# Side-chain replacements in an antibody Fv against a bacterial glutaredoxin

The starting design is an antibody Fv modelled against a bacterial glutaredoxin.

Target sequence: MIELYLSEHCPYCVKVRNAMEEMQIPYVLRPVIVRSETPIALELKGRGGKAQVPYLVDPDRNVEMYESDDIIDYVRKHSDALLSE

Starting design: VH: EVQLQESGPSLVKPSQTLSLTCSVTGDTARYMIWSWIRKFPGNKLEYMGYILLSGETGYHPSLKSRISITRDTSKNQHYLQLSSVTTEDTATYYCANRTGVYWGEGTLVTVSA VL: DIVLTQSPATLSVTPGDSVSLSCRASQSILTLLHWYQQKSHESPRLLIKYASTRLSGIPSRFSGSGSGTDFTLSINSVETEDFGMYFCQQVPGAIWTFGGGTKLEIK

In silico complex, binder last:
């Protein structure tokens, strides 16, 4: 199951959440307080190099990425596999 | 699955630019964050930097003035350039993804007059 | 700014011995630490992610523990294929930092 690092008020995160709802693809939410040193924010910076949201983790394919449009494109292209989980 | 292979010259003269290519295969390779790491004589590892899918980079502070990492997504390749090399840049150079799961075989680059 | 100190630098053992390798961080990194093995003439191999999560395909004799500043890689009943270098890597931050390594060698 994919994981999404998101912040509730980030417009790009809202864009990703809306796309996931439209595609009916389940995911694990990892809530990020941006510009913080919480455990989740530190982990995110370690994963991608920046404490920036939205961020995708697909552990089954070892893929991780920033950018809402790239995330949506990736999920859409892999939607059949992600729905069969 | 995902496979990586470094290529480039094995010998570079001091003051020149070291240029390496990482060629990647695999269905999900184009989406990954790519890294360059080097191993010095004496088994010391140094993370050199990364490149995101967007082309944005992050570099080790000690290399920031001399390093450039670029990518060509259509060729599934990413590149390392390190300028003004000295004998202290002699190392085995690896490309790897940012999760640390996939590594190339490594290529030894010797900097010698 | 985070320094990882691995000890011992060299560990000489007989196959069948159980061993522990230490990695100490200069400040807390929570559980954000990876362990790699590198055998002669091979690339690094990720063994343990996030202090204690073993990757698929890694033998169960390898285990990781610790949090904060003190981390341990344990190998129960060392096999001949286990000899080589072991590195810890801190995860927090844009730039990875590696420890100096521990060489596991045959006695």
């Amino acid at each position: 199951m994919i994981e999404l690092y998101l912040s509730e008020h980030c417009p790009y995160c809202v864009k990703v959440r809306n796309a996931m709802e439209e595609m009916q693809i389940p995911y694990v939410l990892r809530p990020v307080i941006v510009r913080s040193e919480t455990p989740i924010a530190l982990e995110l910076k370690g994963r991608g190099g920046k404490a920036q949201v939205p961020y995708l983790v697909d552990p089954d394919r070892n893929v991780e990425m920033y950018e809402s449009d790239d995330i949506i494109d990736y999920v859409r292209k892999h939607s059949d596999a992600l729905l069969s989980e | 699955e995902v496979q990586l292979q470094e290529s480039g010259p094995s010998l570079v003269k001091p003051s020149q630019t070291l240029s390496l290519t990482c060629s990647v295969t695999g269905d999900t390779a184009r989406y990954m964050i790519w890294s360059w790491i080097r191993k010095f004589p004496g088994n010391k590892l140094e993370y050199m930097g990364y490149i995101l899918l967007s082309g944005e980079t992050g570099y080790h502070p000690s290399l920031k003035s001399r390093i450039s990492i670029t990518r060509d997504t259509s060729k599934n390749q990413h590149y390392l350039q390190l300028s003004s090399v000295t004998t202290e840049d002699t190392a085995t150079y690896y490309c790897a993804n940012r999760t640390g799961v996939y590594w190339g075989e490594g290529t030894l680059v010797t900097v010698s007059a | 700014d985070i320094v990882l100190t691995q000890s011992p630098a060299t560990l000489s053992v007989t196959p069948g011995d159980s061993v522990s390798l230490s990695c100490r961080a200069s400040q807390s990194i929570l559980t954000l630490l990876h362990w790699y093995q590198q055998k002669s003439h091979e690339s690094p191999r990720l063994l343990i992610k996030y202090a204690s999560t073993r990757l698929s395909g890694i033998p169960s004799r390898f285990s990781g523990s610790g949090s904060g500043t003190d981390f341990t890689l344990s190998i129960n009943s060392v096999e001949t294929e286990d000899f080589g270098m072991y590195f810890c890597q801190q995860v927090p931050g844009a730039i990875w930092t590696f420890g100096g390594g521990t060489k596991l060698e045959i006695k």

All structures here are predictions, and every verdict on binding is computed from them rather than measured. HC and LC mark the binder's heavy and light chains, each numbered sequentially; residues without a prefix belong to the target.

The light chain covers a target helix, with LC Leu30, Leu32, Tyr50 and Val91 along the stretch from Pro39 to Arg47. HC Arg98 hydrogen-bonds to the backbone of Gly46 and Arg47. HC Thr28, Thr99, Val101 and Tyr102 follow the strand from Asn62 to Glu64, while HC Tyr31 rests against Met65, Tyr74 and His78. HC Glu56 forms a salt bridge with Lys50, and HC Arg30 lies near the like charge of Lys77. This design is the first baseline, the reference until a mutant improves on it.

## 1. LC Gly93Ile

LC Gly93Ile is predicted to bind far worse. The glycine in CDR-L3 only grazes Lys45 and Gly46, and the mutant cannot be placed on the target with confidence. A bulky, branched side chain may crowd the helix or distort the loop.

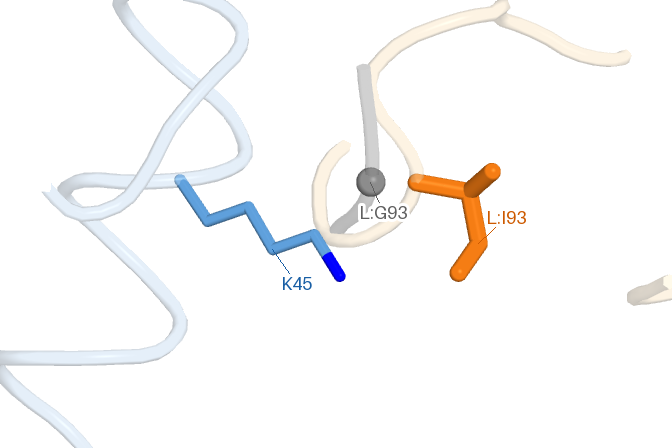
LC Gly93Ile beside Lys45, with the old residue in gray, the new side chain in orange and the target in blue. Dashes in these pictures mark polar contacts in a single prediction; the text follows the consensus of the predictions, so the two can differ.

## 2. HC Arg98Val + HC Tyr102Phe

With HC Arg98Val + HC Tyr102Phe, predicted binding is much weaker. In the baseline, the arginine hydrogen-bonds to the Gly46 and Arg47 backbone, and the tyrosine to Asn62. Neither new side chain can make such bonds, and no reliable pose emerges. Either loss could be responsible.

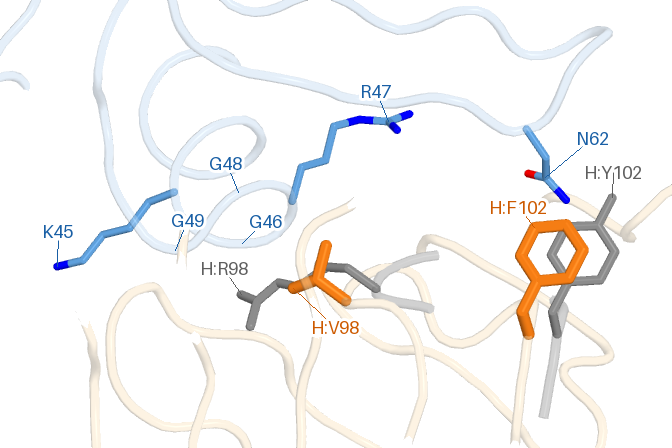
HC Arg98Val + HC Tyr102Phe with target residues Lys45 to Gly49 and Asn62.

## 3. HC Tyr50Gln

The predicted effect of HC Tyr50Gln is strongly negative. The CDR-H2 tyrosine lies against Gly49, whereas the mutant's position on the target is uncertain. A flat ring probably covers this exposed backbone better than a flexible, polar side chain does.

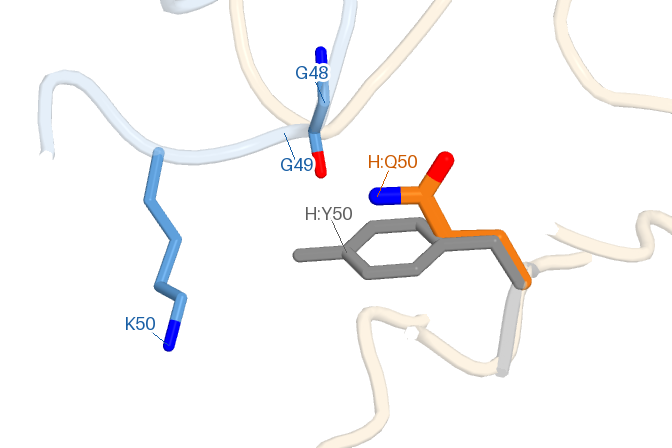
HC Tyr50Gln laid onto the earlier design's pose, near Gly48, Gly49 and Lys50.

## 4. HC Met32Ser + HC Ile33His

HC Met32Ser + HC Ile33His is far inferior by the score. The methionine only skims Arg61 to Val63, and the isoleucine skims Arg47, Gly48, Tyr55 and Glu64. Such light contacts do not explain why the mutant lacks a dependable pose; these hydrophobic residues may help shape CDR-H1.

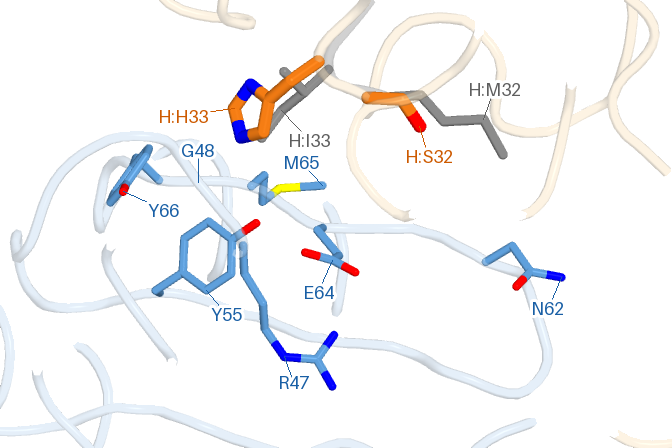
HC Met32Ser + HC Ile33His among target residues including Arg47, Tyr55, Asn62 and Glu64.

## 5. HC Thr28Trp

HC Thr28Trp is predicted to bind far better. Threonine reaches only Val63, while tryptophan spans Arg61, Tyr74, His78 and Ala81. The broad indole seems well suited to this partly aromatic surface on and beside a target helix.

Nearby, HC Tyr31 gains a hydrogen bond to His78, HC Ile33 meets Glu64 and HC Leu53 meets Met65. HC Glu56 and HC Thr99 lose close packing with Lys50 and Glu64, respectively. This mutant becomes the baseline.

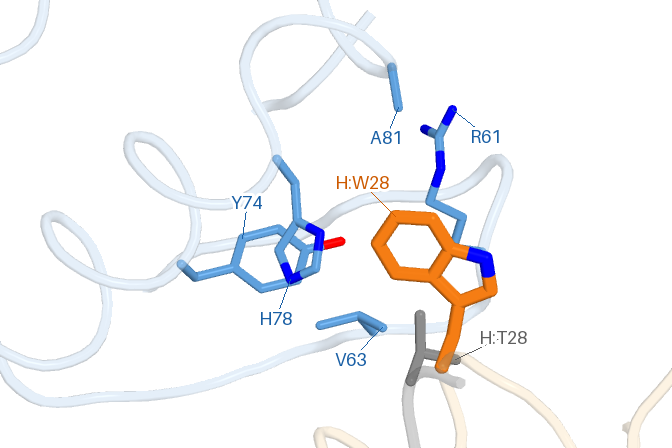
HC Thr28Trp with Arg61, Val63, Tyr74, His78 and Ala81.

## 6. HC Trp28Lys

HC Trp28Lys is predicted to be highly damaging. The ring covering Arg61, Tyr74, His78 and Ala81 is gone, and the prediction settles on no trustworthy arrangement. Lysine offers little flat surface and would bring a positive charge near Arg61, both plausible costs.

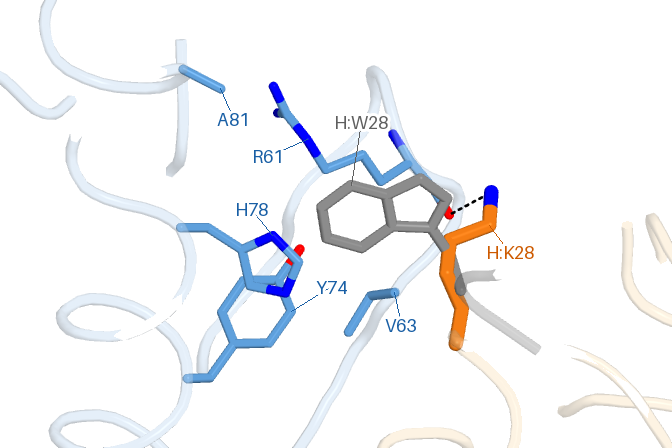
HC Trp28Lys with Arg61, Val63, Tyr74, His78 and Ala81.

## 7. LC Trp96Asp

Predicted binding is much weaker with LC Trp96Asp. The CDR-L3 tryptophan hydrogen-bonds to the Gly46 backbone, but aspartate makes no lasting contact with the target. LC Ala94 also leaves Gly49, and HC Glu56 comes close to the like-charged Glu67. A short, acidic side chain probably leaves a gap where the ring stood.

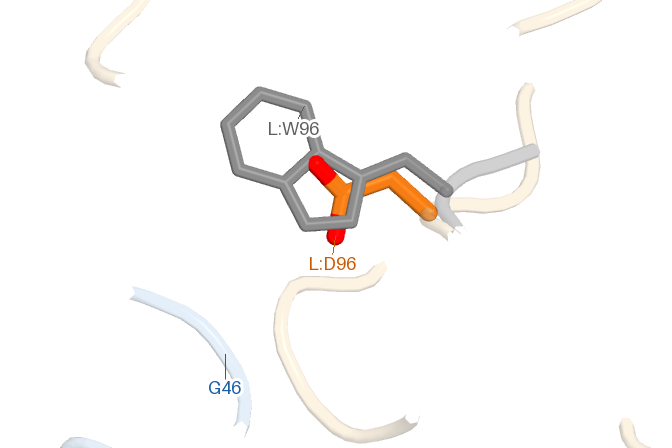
LC Trp96Asp near Gly46.

## 8. HC Leu52Ile + LC Ala94Asn

HC Leu52Ile + LC Ala94Asn has a strongly negative predicted effect. In the baseline, the leucine touches Tyr66 and the alanine sits against Gly49; the mutant yields no convincing complex. Isoleucine's earlier branching or asparagine's larger, polar side chain could spoil the fit, but the pair does not show which.

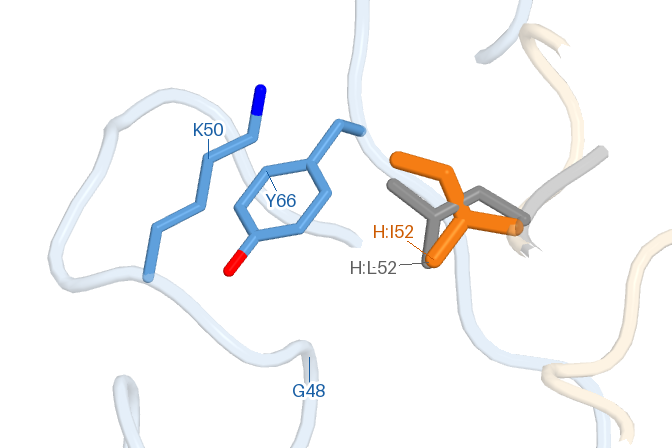
HC Leu52Ile near Gly48, Lys50 and Tyr66, with the mutant laid onto the earlier design's pose.

## 9. HC Leu53Val + LC Trp96Phe

HC Leu53Val + LC Trp96Phe is predicted to be advantageous. Valine keeps the leucine's contact with Met65 but withdraws from Asp70. Phenylalanine gives up the hydrogen bond to Gly46 and lies against that residue instead. HC Trp28 now also reaches Val63, and HC Tyr31 gains a backbone-to-backbone hydrogen bond with Glu64.

The smaller side chains may let the Fv settle closer to the strand, though neither can be credited alone. Both enter the baseline.

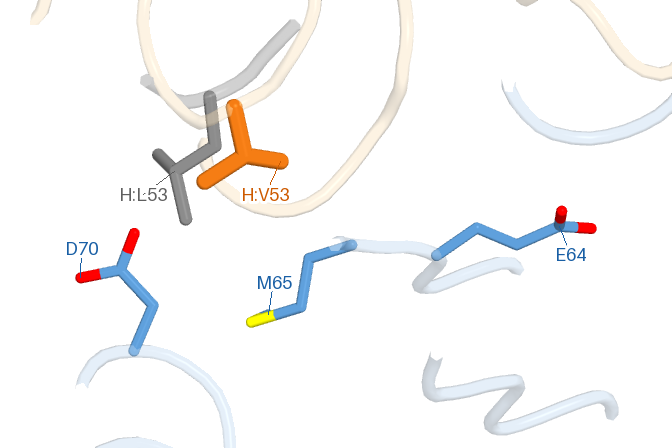
HC Leu53Val with Glu64, Met65 and Asp70.

## 10. HC Ile33Leu + LC Ala94Met

By the score, HC Ile33Leu + LC Ala94Met is far inferior. The isoleucine brushes Arg47, Gly48, Tyr55 and Glu64, and the alanine touches Gly49. With the replacements, the binding mode becomes uncertain. Both positions have now appeared in other damaging pairs, which suggests tight shape requirements without proving it for either.

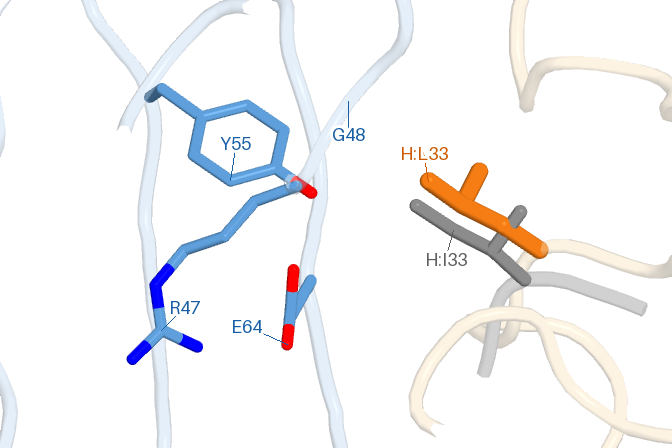
HC Ile33Leu with Arg47, Gly48, Tyr55 and Glu64.

## 11. HC Thr99Asn + LC Gly93Ser

Predicted binding is stronger with HC Thr99Asn + LC Gly93Ser. The threonine makes only glancing contact with Asn62 and Glu64, whereas asparagine hydrogen-bonds to Asn62. Serine, like the glycine before it, just grazes Lys45 and Gly46, apparently fitting where isoleucine did not. The new bond is a plausible source of the gain, but it is not tested alone. The baseline takes both replacements.

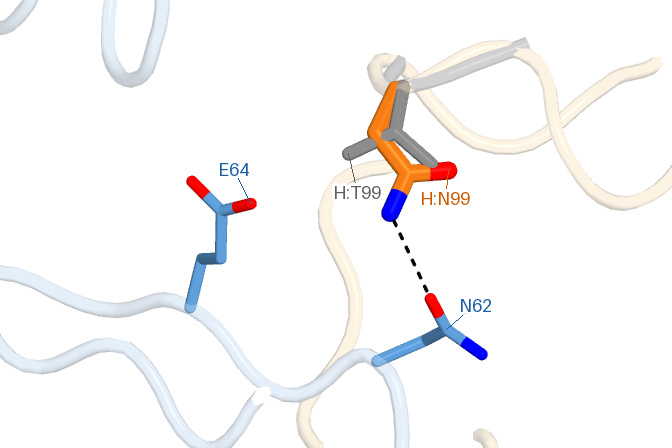
HC Thr99Asn with Asn62 and Glu64.

## 12. HC Arg98Val + LC Tyr50Lys

HC Arg98Val + LC Tyr50Lys is predicted to bind much worse. The arginine bonds to the Gly46 and Arg47 backbone and lies along Arg47, while the tyrosine now rests against Glu43. The mutant has no credible docked arrangement. Suspicion falls on HC Arg98Val, which is shared with mutant 2.

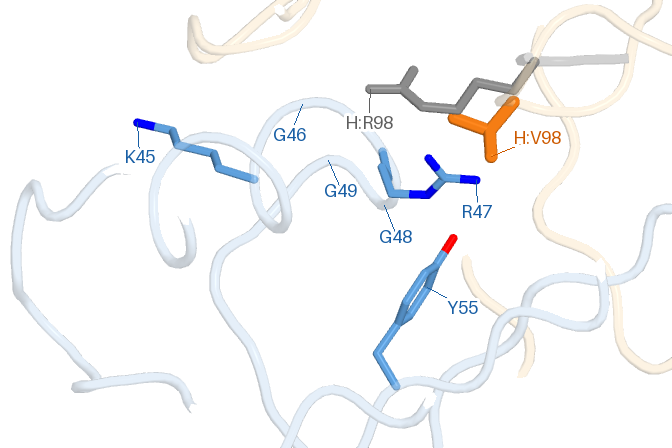
HC Arg98Val with Lys45 to Gly49 and Tyr55.

## 13. LC Tyr50Lys

LC Tyr50Lys alone is predicted to be tolerated, with essentially no change. Lysine trades the ring's contact with Glu43 for a salt bridge to the same residue, apparently an even exchange. The baseline keeps tyrosine.

This points to HC Arg98Val as the main cause of the loss in mutant 12. Arginine can donate hydrogen bonds to backbone carbonyls at the end of a helix, which valine's side chain cannot.

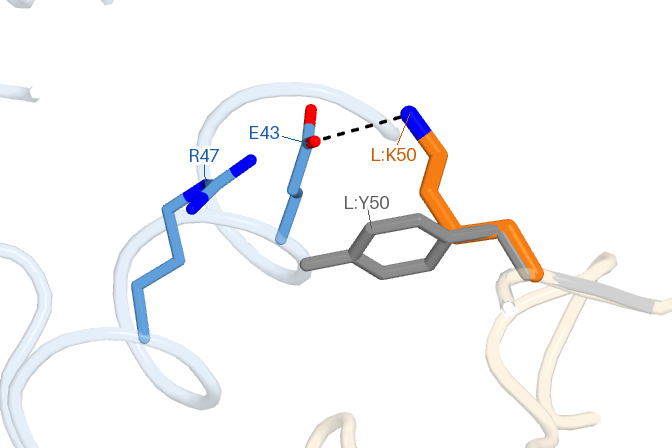
LC Tyr50Lys with Glu43 and Arg47.

## 14. HC Trp28Thr + LC Pro92Leu

The predicted effect of HC Trp28Thr + LC Pro92Leu is negative. Threonine retains Val63 but gives up Arg61, Tyr74, His78 and Ala81. Leucine makes firmer contact with Leu42 than proline did. HC Tyr31 loses Val63 and its hydrogen bonds to Glu64 and His78, picking up Asp70, while HC Ile33 gains Gly48 and Tyr66.

Given mutant 5, removing the indole is the likely cost; the leucine's own effect is unresolved.

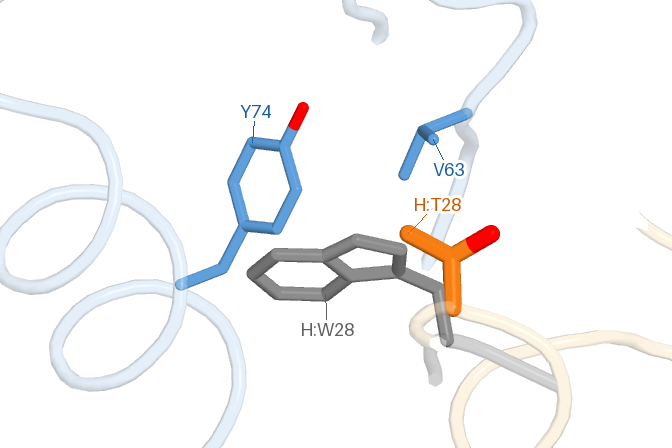
HC Trp28Thr near Val63 and Tyr74, with the old binder laid onto the new pose.

## 15. HC Tyr31Met + HC Asn99Thr

HC Tyr31Met + HC Asn99Thr is predicted to be very damaging. Methionine preserves the contacts with Val63, Met65 and Tyr74 and the backbone bond to Glu64, but loses His78, hydrogen bond included. Threonine drops the bond to Asn62. HC Arg30 is no longer close to Lys77, yet any relief of repulsion seems outweighed by the lost polar contacts.

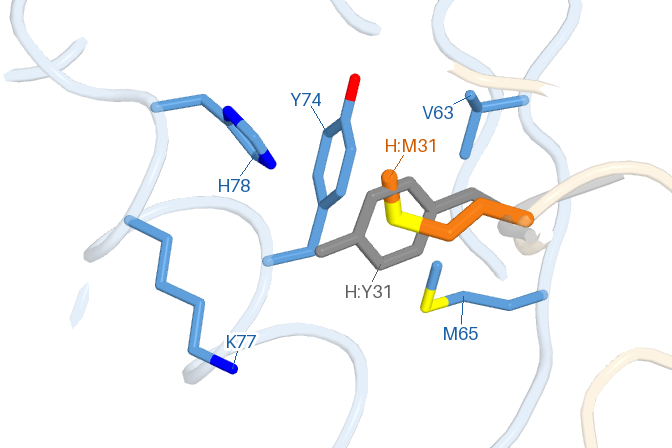
HC Tyr31Met with Val63, Met65, Tyr74, Lys77 and His78.

## 16. HC Tyr50Leu + LC Phe96Ile

With HC Tyr50Leu + LC Phe96Ile, predicted binding is weaker. The tyrosine by now only skims Gly48 and Gly49, and leucine skims just Gly48. Isoleucine loses the phenylalanine's steady contact with Gly46. HC Ile33, LC Val91 and LC Pro92 gain contacts, while HC Leu52, HC Arg98 and LC Leu30 each lose some. Rings may suit this glycine-rich surface better than branched chains, although the two effects cannot be separated.

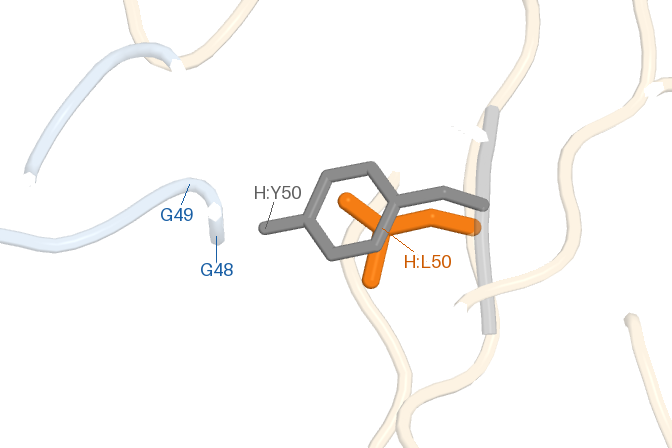
HC Tyr50Leu with Gly48 and Gly49.

## 17. HC Trp28Phe

HC Trp28Phe is predicted to bind about as well as the baseline. Phenylalanine still covers Arg61, Val63, Tyr74 and His78, missing only Ala81. Together with the threonine and lysine results, this suggests that an aromatic ring matters more than the indole's extra reach. The baseline keeps tryptophan.

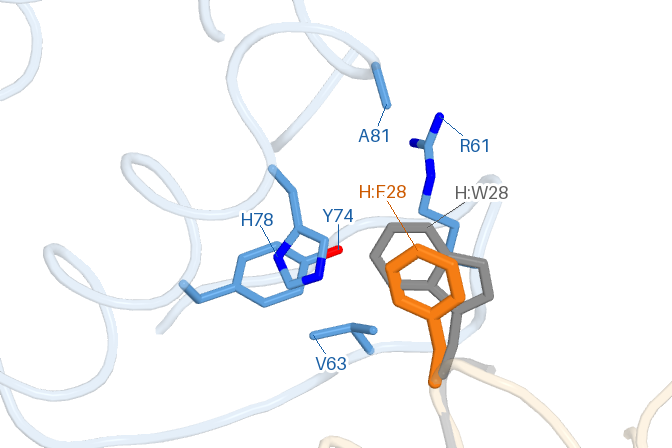
HC Trp28Phe with Arg61, Val63, Tyr74, His78 and Ala81.

## The best design

Mutant 11 is the best overall, carrying HC Thr28Trp + HC Leu53Val + HC Thr99Asn + LC Gly93Ser + LC Trp96Phe. It is predicted to bind far better than the starting design, and its interface is modelled with confidence.

Final design: VH: EVQLQESGPSLVKPSQTLSLTCSVTGDWARYMIWSWIRKFPGNKLEYMGYILVSGETGYHPSLKSRISITRDTSKNQHYLQLSSVTTEDTATYYCANRNGVYWGEGTLVTVSA VL: DIVLTQSPATLSVTPGDSVSLSCRASQSILTLLHWYQQKSHESPRLLIKYASTRLSGIPSRFSGSGSGTDFTLSINSVETEDFGMYFCQQVPSAIFTFGGGTKLEIK

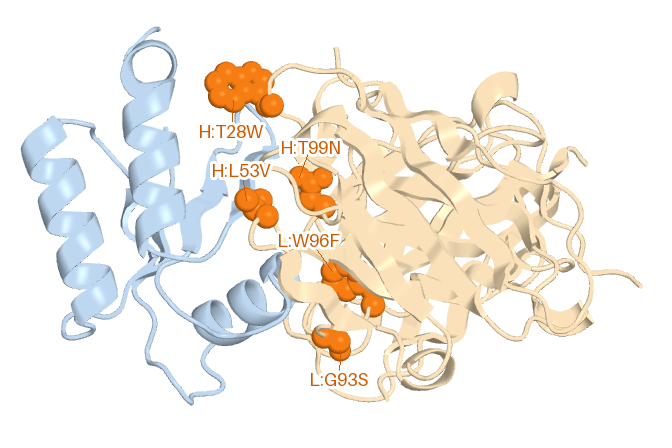
The final complex, with the target in pale blue, the binder in pale orange and side chains that differ from the start as orange spheres.

## What this target wants from a binder

The predictions most clearly favor an aromatic ring, tryptophan or phenylalanine, at HC 28 to cover Arg61, Val63, Tyr74 and His78. They also favor arginine at HC 98, bonded to the Gly46 and Arg47 backbone. Around the glycine-rich stretch from Gly46 to Gly49, they prefer tyrosine at HC 50, a ring at LC 96 and a small residue at LC 93. Glu43 accepts either tyrosine or lysine at LC 50.

Paired replacements give less certain support to tyrosine at HC 31 for His78, asparagine at HC 99 and tyrosine at HC 102 for Asn62, and valine at HC 53 for Met65.

The predictions argue against lysine or threonine at HC 28, valine at HC 98, glutamine at HC 50, aspartate at LC 96 and isoleucine at LC 93. They also suggest caution at HC Met32, Ile33 and Leu52 and at LC Ala94, where every pair tried, even those with conservative replacements, makes predicted binding much weaker.